Scientist: The target's N-terminal methionine sits between the heavy and light chains of this antibody Fv. The target is an anti-sigma factor from Actinomycetota, or possibly one domain of it.

Its sequence is: MKADEITLTMPRDRAFYTVAHLVLGGLGIRLNLTIENLEDLQLALDAVLERVRETDEVTITLRLKGGEIETAIGPMRDGVGDELEASGGEEVGLRRILDTLVDRVELSPGEGGDWVKLTKAVEVRSE

The starting Fv, numbered sequentially along each chain, is: VH: QITLKESGPTLVKPTQTLTLTCTFSGFSLSTIDVFVSWIRQPPGKALEWLALIDWEDKKLNNPSLKSRLTVTKDTSKNQVVLTMTNMDPVDTATYYCARGYVGDGFDYWGQGTLVTVSS VL: DIQMTQSPSSLSTSVGDRVTITCRASQGVDKYLAWYQQKPGKAPKLLIYEAYWLGSGVASRFSGSGSGTDFTFTISSLQPEDVATYFCQQVYSDHLTFGQGTKLEIK

This is the structural model for those sequences.
Amino acid sequence: MKADEITLTMPRDRAFYTVAHLVLGGLGIRLNLTIENLEDLQLALDAVLERVRETDEVTITLRLKGGEIETAIGPMRDGVGDELEASGGEEVGLRRILDTLVDRVELSPGEGGDWVKLTKAVEVRSE
Amino acid sequence: QITLKESGPTLVKPTQTLTLTCTFSGFSLSTIDVFVSWIRQPPGKALEWLALIDWEDKKLNNPSLKSRLTVTKDTSKNQVVLTMTNMDPVDTATYYCARGYVGDGFDYWGQGTLVTVSS
Amino acid sequence: DIQMTQSPSSLSTSVGDRVTITCRASQGVDKYLAWYQQKPGKAPKLLIYEAYWLGSGVASRFSGSGSGTDFTFTISSLQPEDVATYFCQQVYSDHLTFGQGTKLEIK
């Protein structure tokens, strides 16, 4: 049973963040996401994209699962796991930023290094 | 808290029909891409997938058992029912129900129920 | 249907060792492969889905790799609580199939 996914491999460049935002926007429309939830997910994605491995490309996988949007980003640069556990210092930690924007943040080993998965609940109409 | 629990008879005679009910909580079978599946495991042996029913009422059965298996759901009661006809002693196994999403396998399992088929 | 063959069928090793279990599919299953841990008398626990992703609450010493037909499951540093039987499962086709299992024991 093959799951429906969108995989986007794009240059690691801020100029391409808009492409990822458009893809998320399309899924958000299909799923009747609130504008606030979509904007939160887009901001979370941008924060993760700032920490990807210094290679030519980054891969983003998007999936609807169980009334949630899962966004997987990778490969990440070394040390992102430590950043997700960090607190204090002069900057707000990555975990703290993401926790205000999405419902779950996970890190897993993956192709080319570690990957981050962001999970955001969508409003599911059940009547 | 997602939970699943199998219920039904633990002893069945050869040729009888087994009916097992999976009662679950913490999720709905109306959720996109979700399914509930039945799996069995004979003592000391490998897992064998039996059947599933998904959020759209799509049903898949193990082809080697297809004529013996019926799976149905009652979304309002959070239940899935397996019916397996013509039971035989080789069907003795622990029967599990489990939740999954399309593409992911089974992330939550019931504790299982041992069904013994003997005269 | 798609046959899943695990190797080895049993393995005995020491705490702290790296453990590698392989799973081969008779046909391509893309990344739609799961790994489970089962302890005696218990239901299986999902460890890895989509070949790579850790299940909820699963320790980071567990990892998976591969795509298509050849898949590998790794425990980076074996712990005493990892004694179990491990199964792979393809979820690509409409006939879901499990590997035969790998028993893992500590010397």
């Amino acid at each position: 049973m093959k799951a429906d996914e969108i995989t986007l491999t794009m240059p690691r460049d801020r100029a391409f963040y808009t492409v990822a935002h458009l893809v998320l926007g399309g899924l958000g429309i299909r799923l009747n996401l609130t504008i606030e939830n979509l904007e939160d997910l887009q901001l979370a994605l941008d924060a993760v994209l700032e920490r990807v491995r210094e290679t030519d490309e980054v891969t983003i996988t998007l999936r609807l699962k169980g009334g949630e949007i899962e966004t997987a980003i990778g490969p990440m640069r070394d040390g992102v796991g430590d950043e997700l556990e960090a607190s204090g210092g002069e900057e707000v930690g990555l975990r703290r930023i993401l926790d205000t924007l999405v419902d779950r943040v996970e890190l897993s080993p993956g192709e080319g290094g570690d990957w981050v998965k962001l999970t955001k609940a969508v409003e599911v109409r059940s009547e | 808290q997602i939970t699943l629990k199998e219920s039904g008879p633990t002893l069945v005679k050869p040729t009888q029909t087994l009916t097992l009910t999976c009662t679950f909580s913490g999720f709905s079978l109306s959720t996109i891409d979700v399914f509930v599946s039945w799996i069995r495991q004979p003592p000391g042996k490998a897992l064998e997938w039996l059947a599933l029913i998904d959020w759209e009422d799509k049903k898949l059965n193990n082809p080697s058992l297809k004529s013996r298996l019926t799976v149905t759901k009652d979304t309002s009661k959070n239940q899935v029912v397996l019916t397996m006809t013509n039971m035989d002693p080789v069907d003795t196994a622990t029967y599990y129900c489990a939740r999954g999403y399309v593409g992911d396998g089974f992330d939550y399992w019931g504790q299982g129920t041992l069904v013994t088929v003997s005269s | 249907d798609i046959q899943m063959t695990q190797s080895p069928s049993s393995l005995s090793t020491s705490v702290g060792d790296r453990v590698t279990i392989t799973c081969r599919a008779s046909q391509g299953v893309d990344k739609y492969l799961a790994w489970y841990q089962q302890k005696p008398g218990k239901a299986p626990k999902l460890l890895i889905y989509e070949a790579y992703w850790l299940g909820s609450g699963v320790a980071s010493r567990f990892s998976g790799s591969g795509s298509g037909t050849d898949f590998t499951f790794t425990i980076s540093s074996l712990q005493p609580e990892d004694v179990a039987t491990y199964f792979c499962q393809q979820v690509y086709s409409d006939h879901l199939t499990f590997g035969q299992g790998t028993k893992l024991e500590i010397k």

Colleague: Every structure here is modelled, and every effect on binding is a computational judgment of the predicted interface, with nothing measured.

Scientist: The first round is light Y49->W. What does the tyrosine do?

Colleague: This framework residue hydrogen-bonds to target K117. With tryptophan, predicted binding is sharply reduced, and no reliable pose emerges. The larger ring lacks the hydroxyl and may not fit beside the lysine. The starting design remains the current lead.

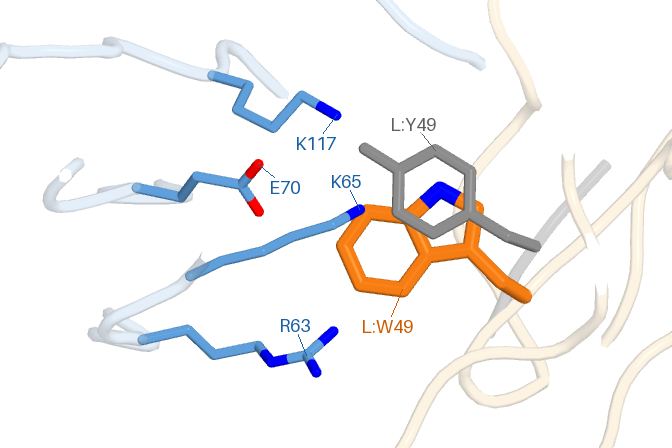
Light Y49->W is shown with target R63, K65, E70 and K117, with the old side chain gray, the new one orange and target residues blue. Each close-up shows one of several predicted models, with close polar atoms joined by dashes; the text follows the consensus of the predictions, so the two can differ.

Scientist: What about heavy Y101->M with light Y92->D?

Colleague: Heavy Y101 in CDR-H3 rests against target K65 and G66, while light Y92 in CDR-L3 shares a backbone hydrogen bond with target M1. Predicted binding is essentially unchanged, and neither mutation is kept. The new methionine only grazes G66, and the aspartate finds no lasting partner. Heavy T31, I32 and L52 lose packing, but heavy D33 gains packing and a hydrogen bond at target G66, which may compensate.

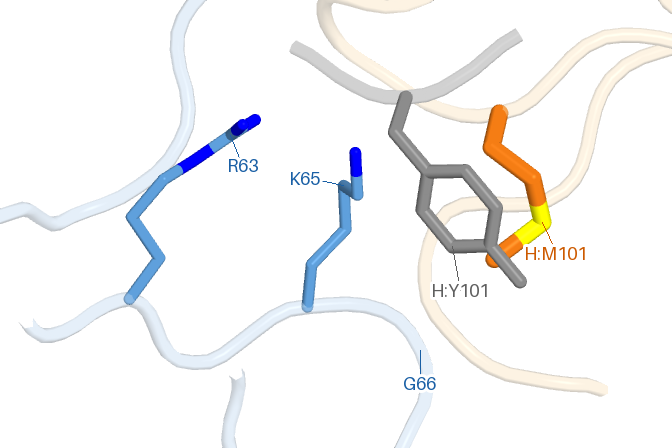
Heavy Y101->M is shown with target R63, K65 and G66.

Scientist: And light Y49->M with light V91->Q?

Colleague: Y49 has that bond to target K117, and V91 in CDR-L3 bonds backbone to backbone with target M1. The pair underperforms the current lead in silico and cannot be placed with confidence. Both replacements of Y49 remove its hydroxyl, a plausible cost, though the glutamine may contribute here.

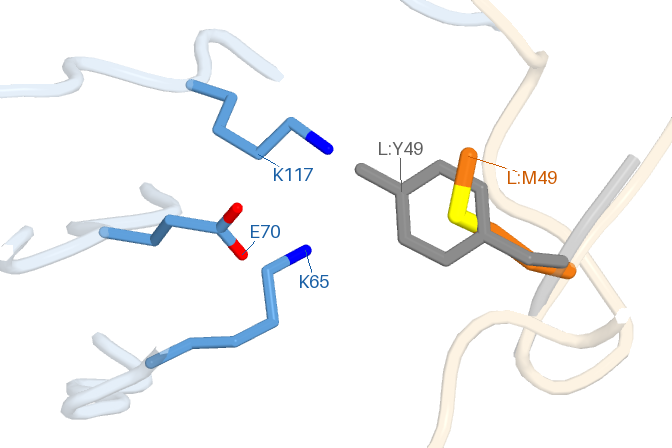
Light Y49->M is shown with target K65, E70 and K117.

Scientist: How does light Y52->F fare?

Colleague: This CDR-L2 tyrosine lies against target G110. Predicted binding is improved, and the variant becomes the current lead. Phenylalanine keeps that contact and also reaches target S108 and W115. Without a hydroxyl to accommodate, the ring probably settles more closely onto the strands, where glycine leaves room.

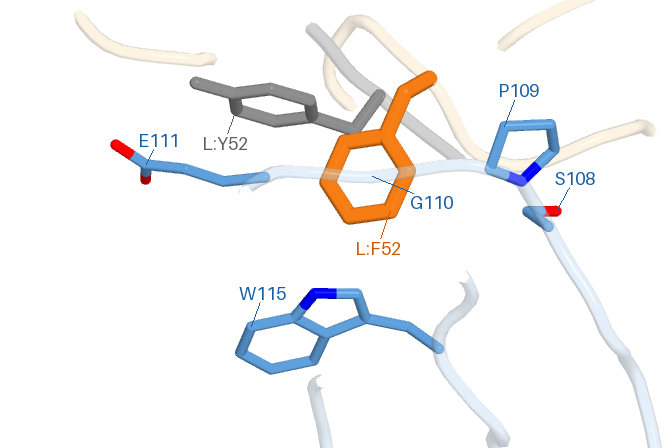
Light Y52->F is shown with target S108, P109, G110, E111 and W115.

Scientist: What happens with heavy E56->D?

Colleague: E56 is in CDR-H2 and has no consistent contact with the target. The variant scores about level with the current lead and is not carried forward. Aspartate makes no stable contact either, so shortening this side chain probably matters little.

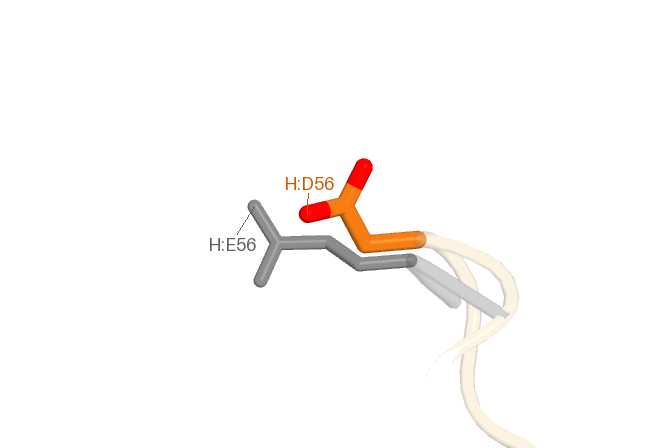
Heavy E56->D is shown with no target residue near enough to draw.

Scientist: What about light F52->L with light D94->W?

Colleague: F52 covers target S108, G110 and W115, while D94 in CDR-L3 just brushes target M1. This variant scores far below the current lead and has no dependable pose. Leucine may miss the flat ring's packing, or tryptophan may crowd the target's N-terminus. The round cannot separate the two.

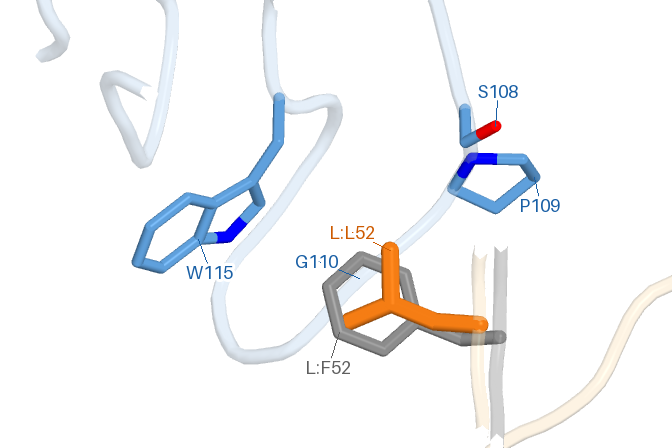
Light F52->L is shown with target S108, P109, G110 and W115.

Scientist: And light Y32->D?

Colleague: Y32 in CDR-L1 lies along target K2. Predicted binding is reduced. The new aspartate and light D30 both form salt bridges with K2, but light K31 loses its bridge to target E5, and heavy V102 loses its backbone bond to target R63. Charge pairing here seems a poor trade for aromatic packing and the surrounding contacts.

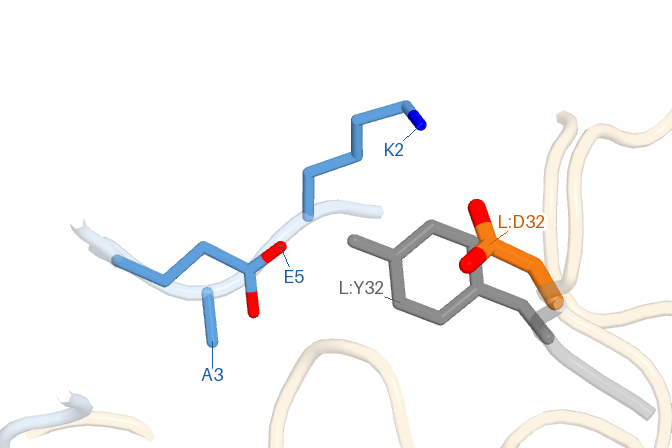
Light Y32->D is shown with target K2, A3 and E5.

Scientist: What does light W53->I do?

Colleague: This CDR-L2 tryptophan spreads across target A72, S108, W115, V116 and K117. Isoleucine underperforms by a wide margin in silico, leaving the pose uncertain. A small branched side chain probably cannot cover the strand surface that the broad indole spans.

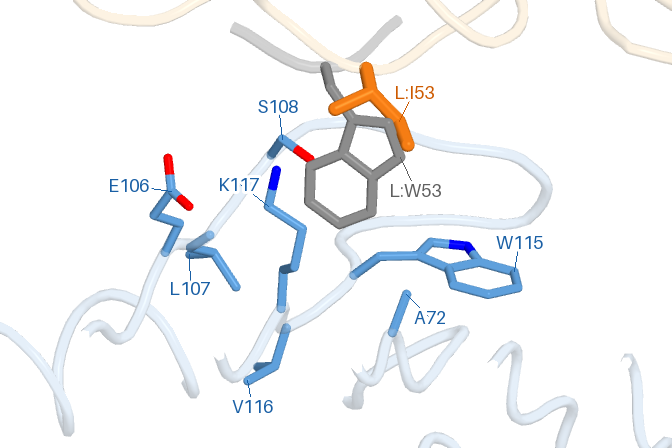
Light W53->I is shown with target A72, S108, W115, V116 and K117.

Scientist: And its neighbour, light L54->W?

Colleague: L54 hydrogen-bonds through its backbone to target S108. Predicted binding is greatly reduced, and no convincing complex forms in the prediction. That bond needs no particular side chain, so it does not explain the result. The rigid bulk of tryptophan may disturb the loop.

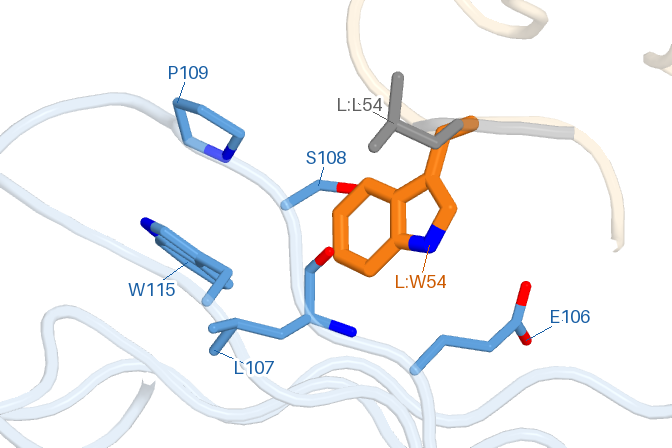
Light L54->W, laid onto the earlier design's pose, is shown with target E106, L107, S108, P109 and W115.

Scientist: How about light L54->R?

Colleague: It replaces the same leucine, whose backbone bonds to target S108. This variant scores above the current lead and takes its place, with light F52 retained. Arginine preserves the bond and adds another to the backbone of target L107. Its long, flexible side chain can probably deliver a hydrogen-bond donor where a bulky ring fits poorly.

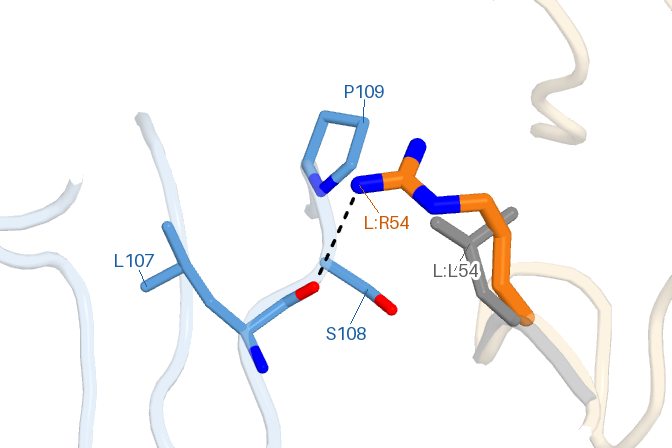
Light L54->R is shown with target L107, S108 and P109.

Scientist: What comes of heavy V102->I with heavy D104->E?

Colleague: Both are in CDR-H3. V102 touches target M1 and bonds through its backbone to target R63, while D104 forms salt bridges with target R63 and K65. The pair outperforms the current lead in silico, and both mutations are kept.

Those contacts persist. Heavy E104 also lies against target K65, despite approaching the like charge of target E70, and heavy D33 gains a bridge to target R63. Slightly larger side chains with the same chemistry may fit more snugly, but neither mutation can be credited alone.

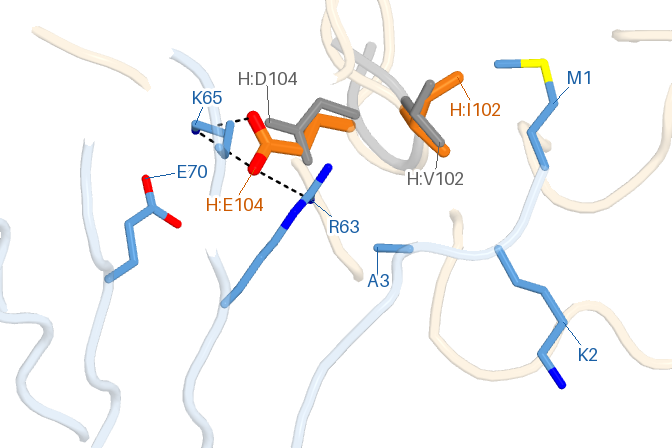
Heavy V102->I and D104->E are shown with target M1, K2, A3, R63, K65 and E70.

Scientist: What about light Y32->E?

Colleague: The tyrosine still rests on target K2. With glutamate, the design scores far below the current lead. The new side chain only skims target M1. Light D30 gains a bridge to target K2, but heavy I32 loses its contacts with target L64 and G66, and heavy D33 loses its bridge to target R63. Both acids tried here cost heavy-chain contacts, suggesting that the ring helps position the whole Fv.

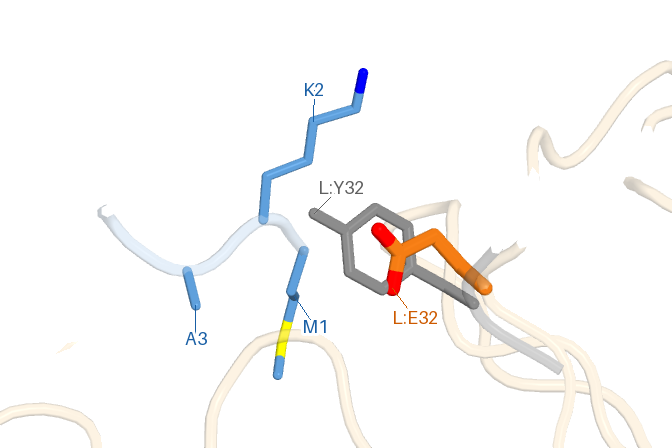
Light Y32->E is shown with target M1, K2 and A3.

Scientist: And heavy Y101->F?

Colleague: Y101 lies over target K65 and G66. Predicted binding is about the same, so the current lead keeps tyrosine. Phenylalanine touches the same residues, which suggests that the hydroxyl contributes little.

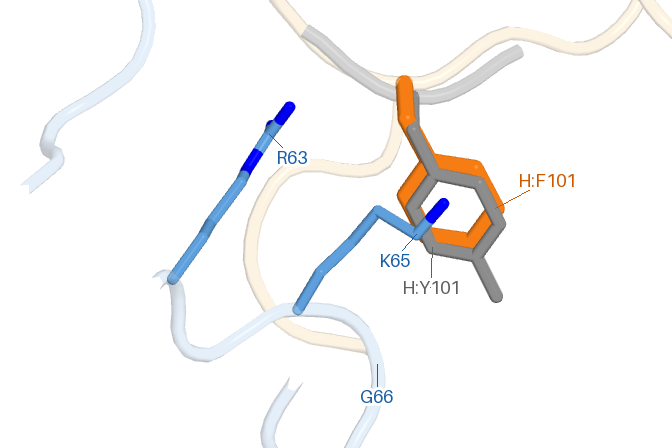
Heavy Y101->F is shown with target R63, K65 and G66.

Scientist: How does light F52->Y fare?

Colleague: It restores the starting residue where phenylalanine contacts target S108, G110 and W115. Predicted binding is strongly reduced. Tyrosine sits against target P109 and G110, and its backbone bonds to S108, but it no longer reaches W115. Light W53 also loses target A72, and light R54 loses its backbone bond to target S108. The hydroxyl probably shifts the loop, consistent with the earlier comparison of these two rings.

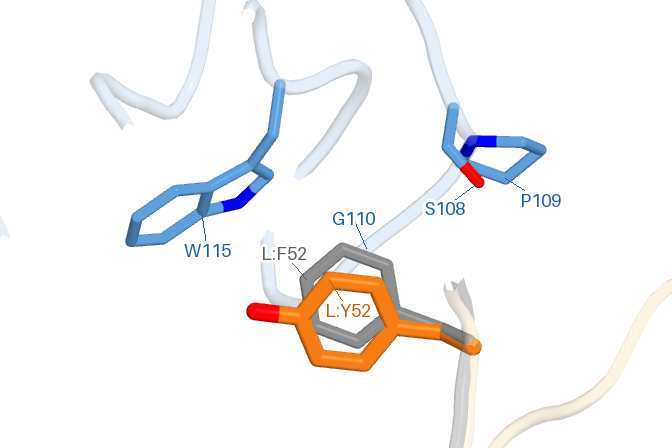
Light F52->Y is shown with target S108, P109, G110 and W115.

Scientist: What about light V91->T with light D94->M?

Colleague: In the current lead, both CDR-L3 residues make only glancing contact with target M1. The variant underperforms severely in silico and has no trustworthy pose. Such faint contacts do not explain the loss. Either mutation might alter the loop's shape.

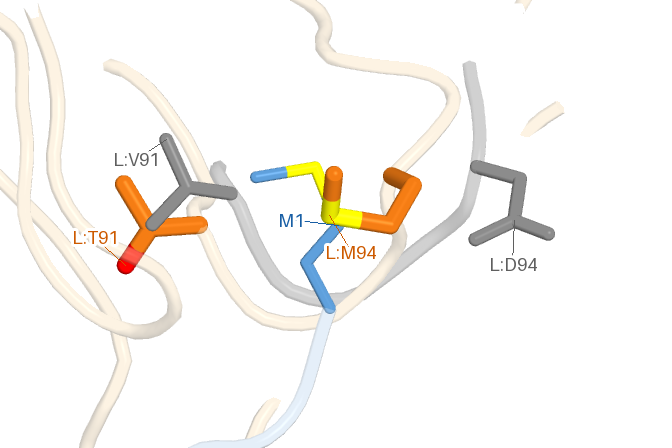
Light V91->T and D94->M, laid onto the earlier design's pose, are shown with target M1.

Scientist: Which design ranks highest overall?

Colleague: The one carrying light Y52->F and L54->R with heavy V102->I and D104->E. It scores far above the start, and its interface is confidently predicted.

Its sequence is: VH: QITLKESGPTLVKPTQTLTLTCTFSGFSLSTIDVFVSWIRQPPGKALEWLALIDWEDKKLNNPSLKSRLTVTKDTSKNQVVLTMTNMDPVDTATYYCARGYIGEGFDYWGQGTLVTVSS VL: DIQMTQSPSSLSTSVGDRVTITCRASQGVDKYLAWYQQKPGKAPKLLIYEAFWRGSGVASRFSGSGSGTDFTFTISSLQPEDVATYFCQQVYSDHLTFGQGTKLEIK

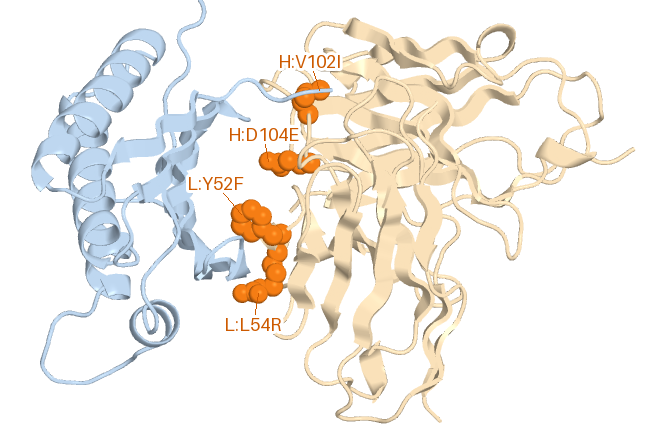
The whole final complex is shown with the target pale blue, the binder pale orange and side chains that differ from the start as orange spheres.

Scientist: So what does this target want from a binder?

Colleague: On the target strands around S108 and W115, the predictions favor phenylalanine at light 52, a broad tryptophan at light 53 and an arginine at light 54 that can bond to the target backbone. Light Y49 supplies a hydrogen bond to target K117.

At the target's N-terminus, they favor hydrophobic side chains around M1, from heavy F35, L52, L60 and I102 and light L96, with the ring of light Y32 against target K2. Target R63 and K65 are met by an acid at heavy 104, with glutamate preferred when paired with heavy I102. Either tyrosine or phenylalanine serves at heavy 101.

The predictions argue against acids at light 32, tryptophan at light 49 or 54, a ring hydroxyl at light 52 and shrinking light 53 to isoleucine. Light V91 and D94 also call for caution, although the evidence there comes only from paired mutations.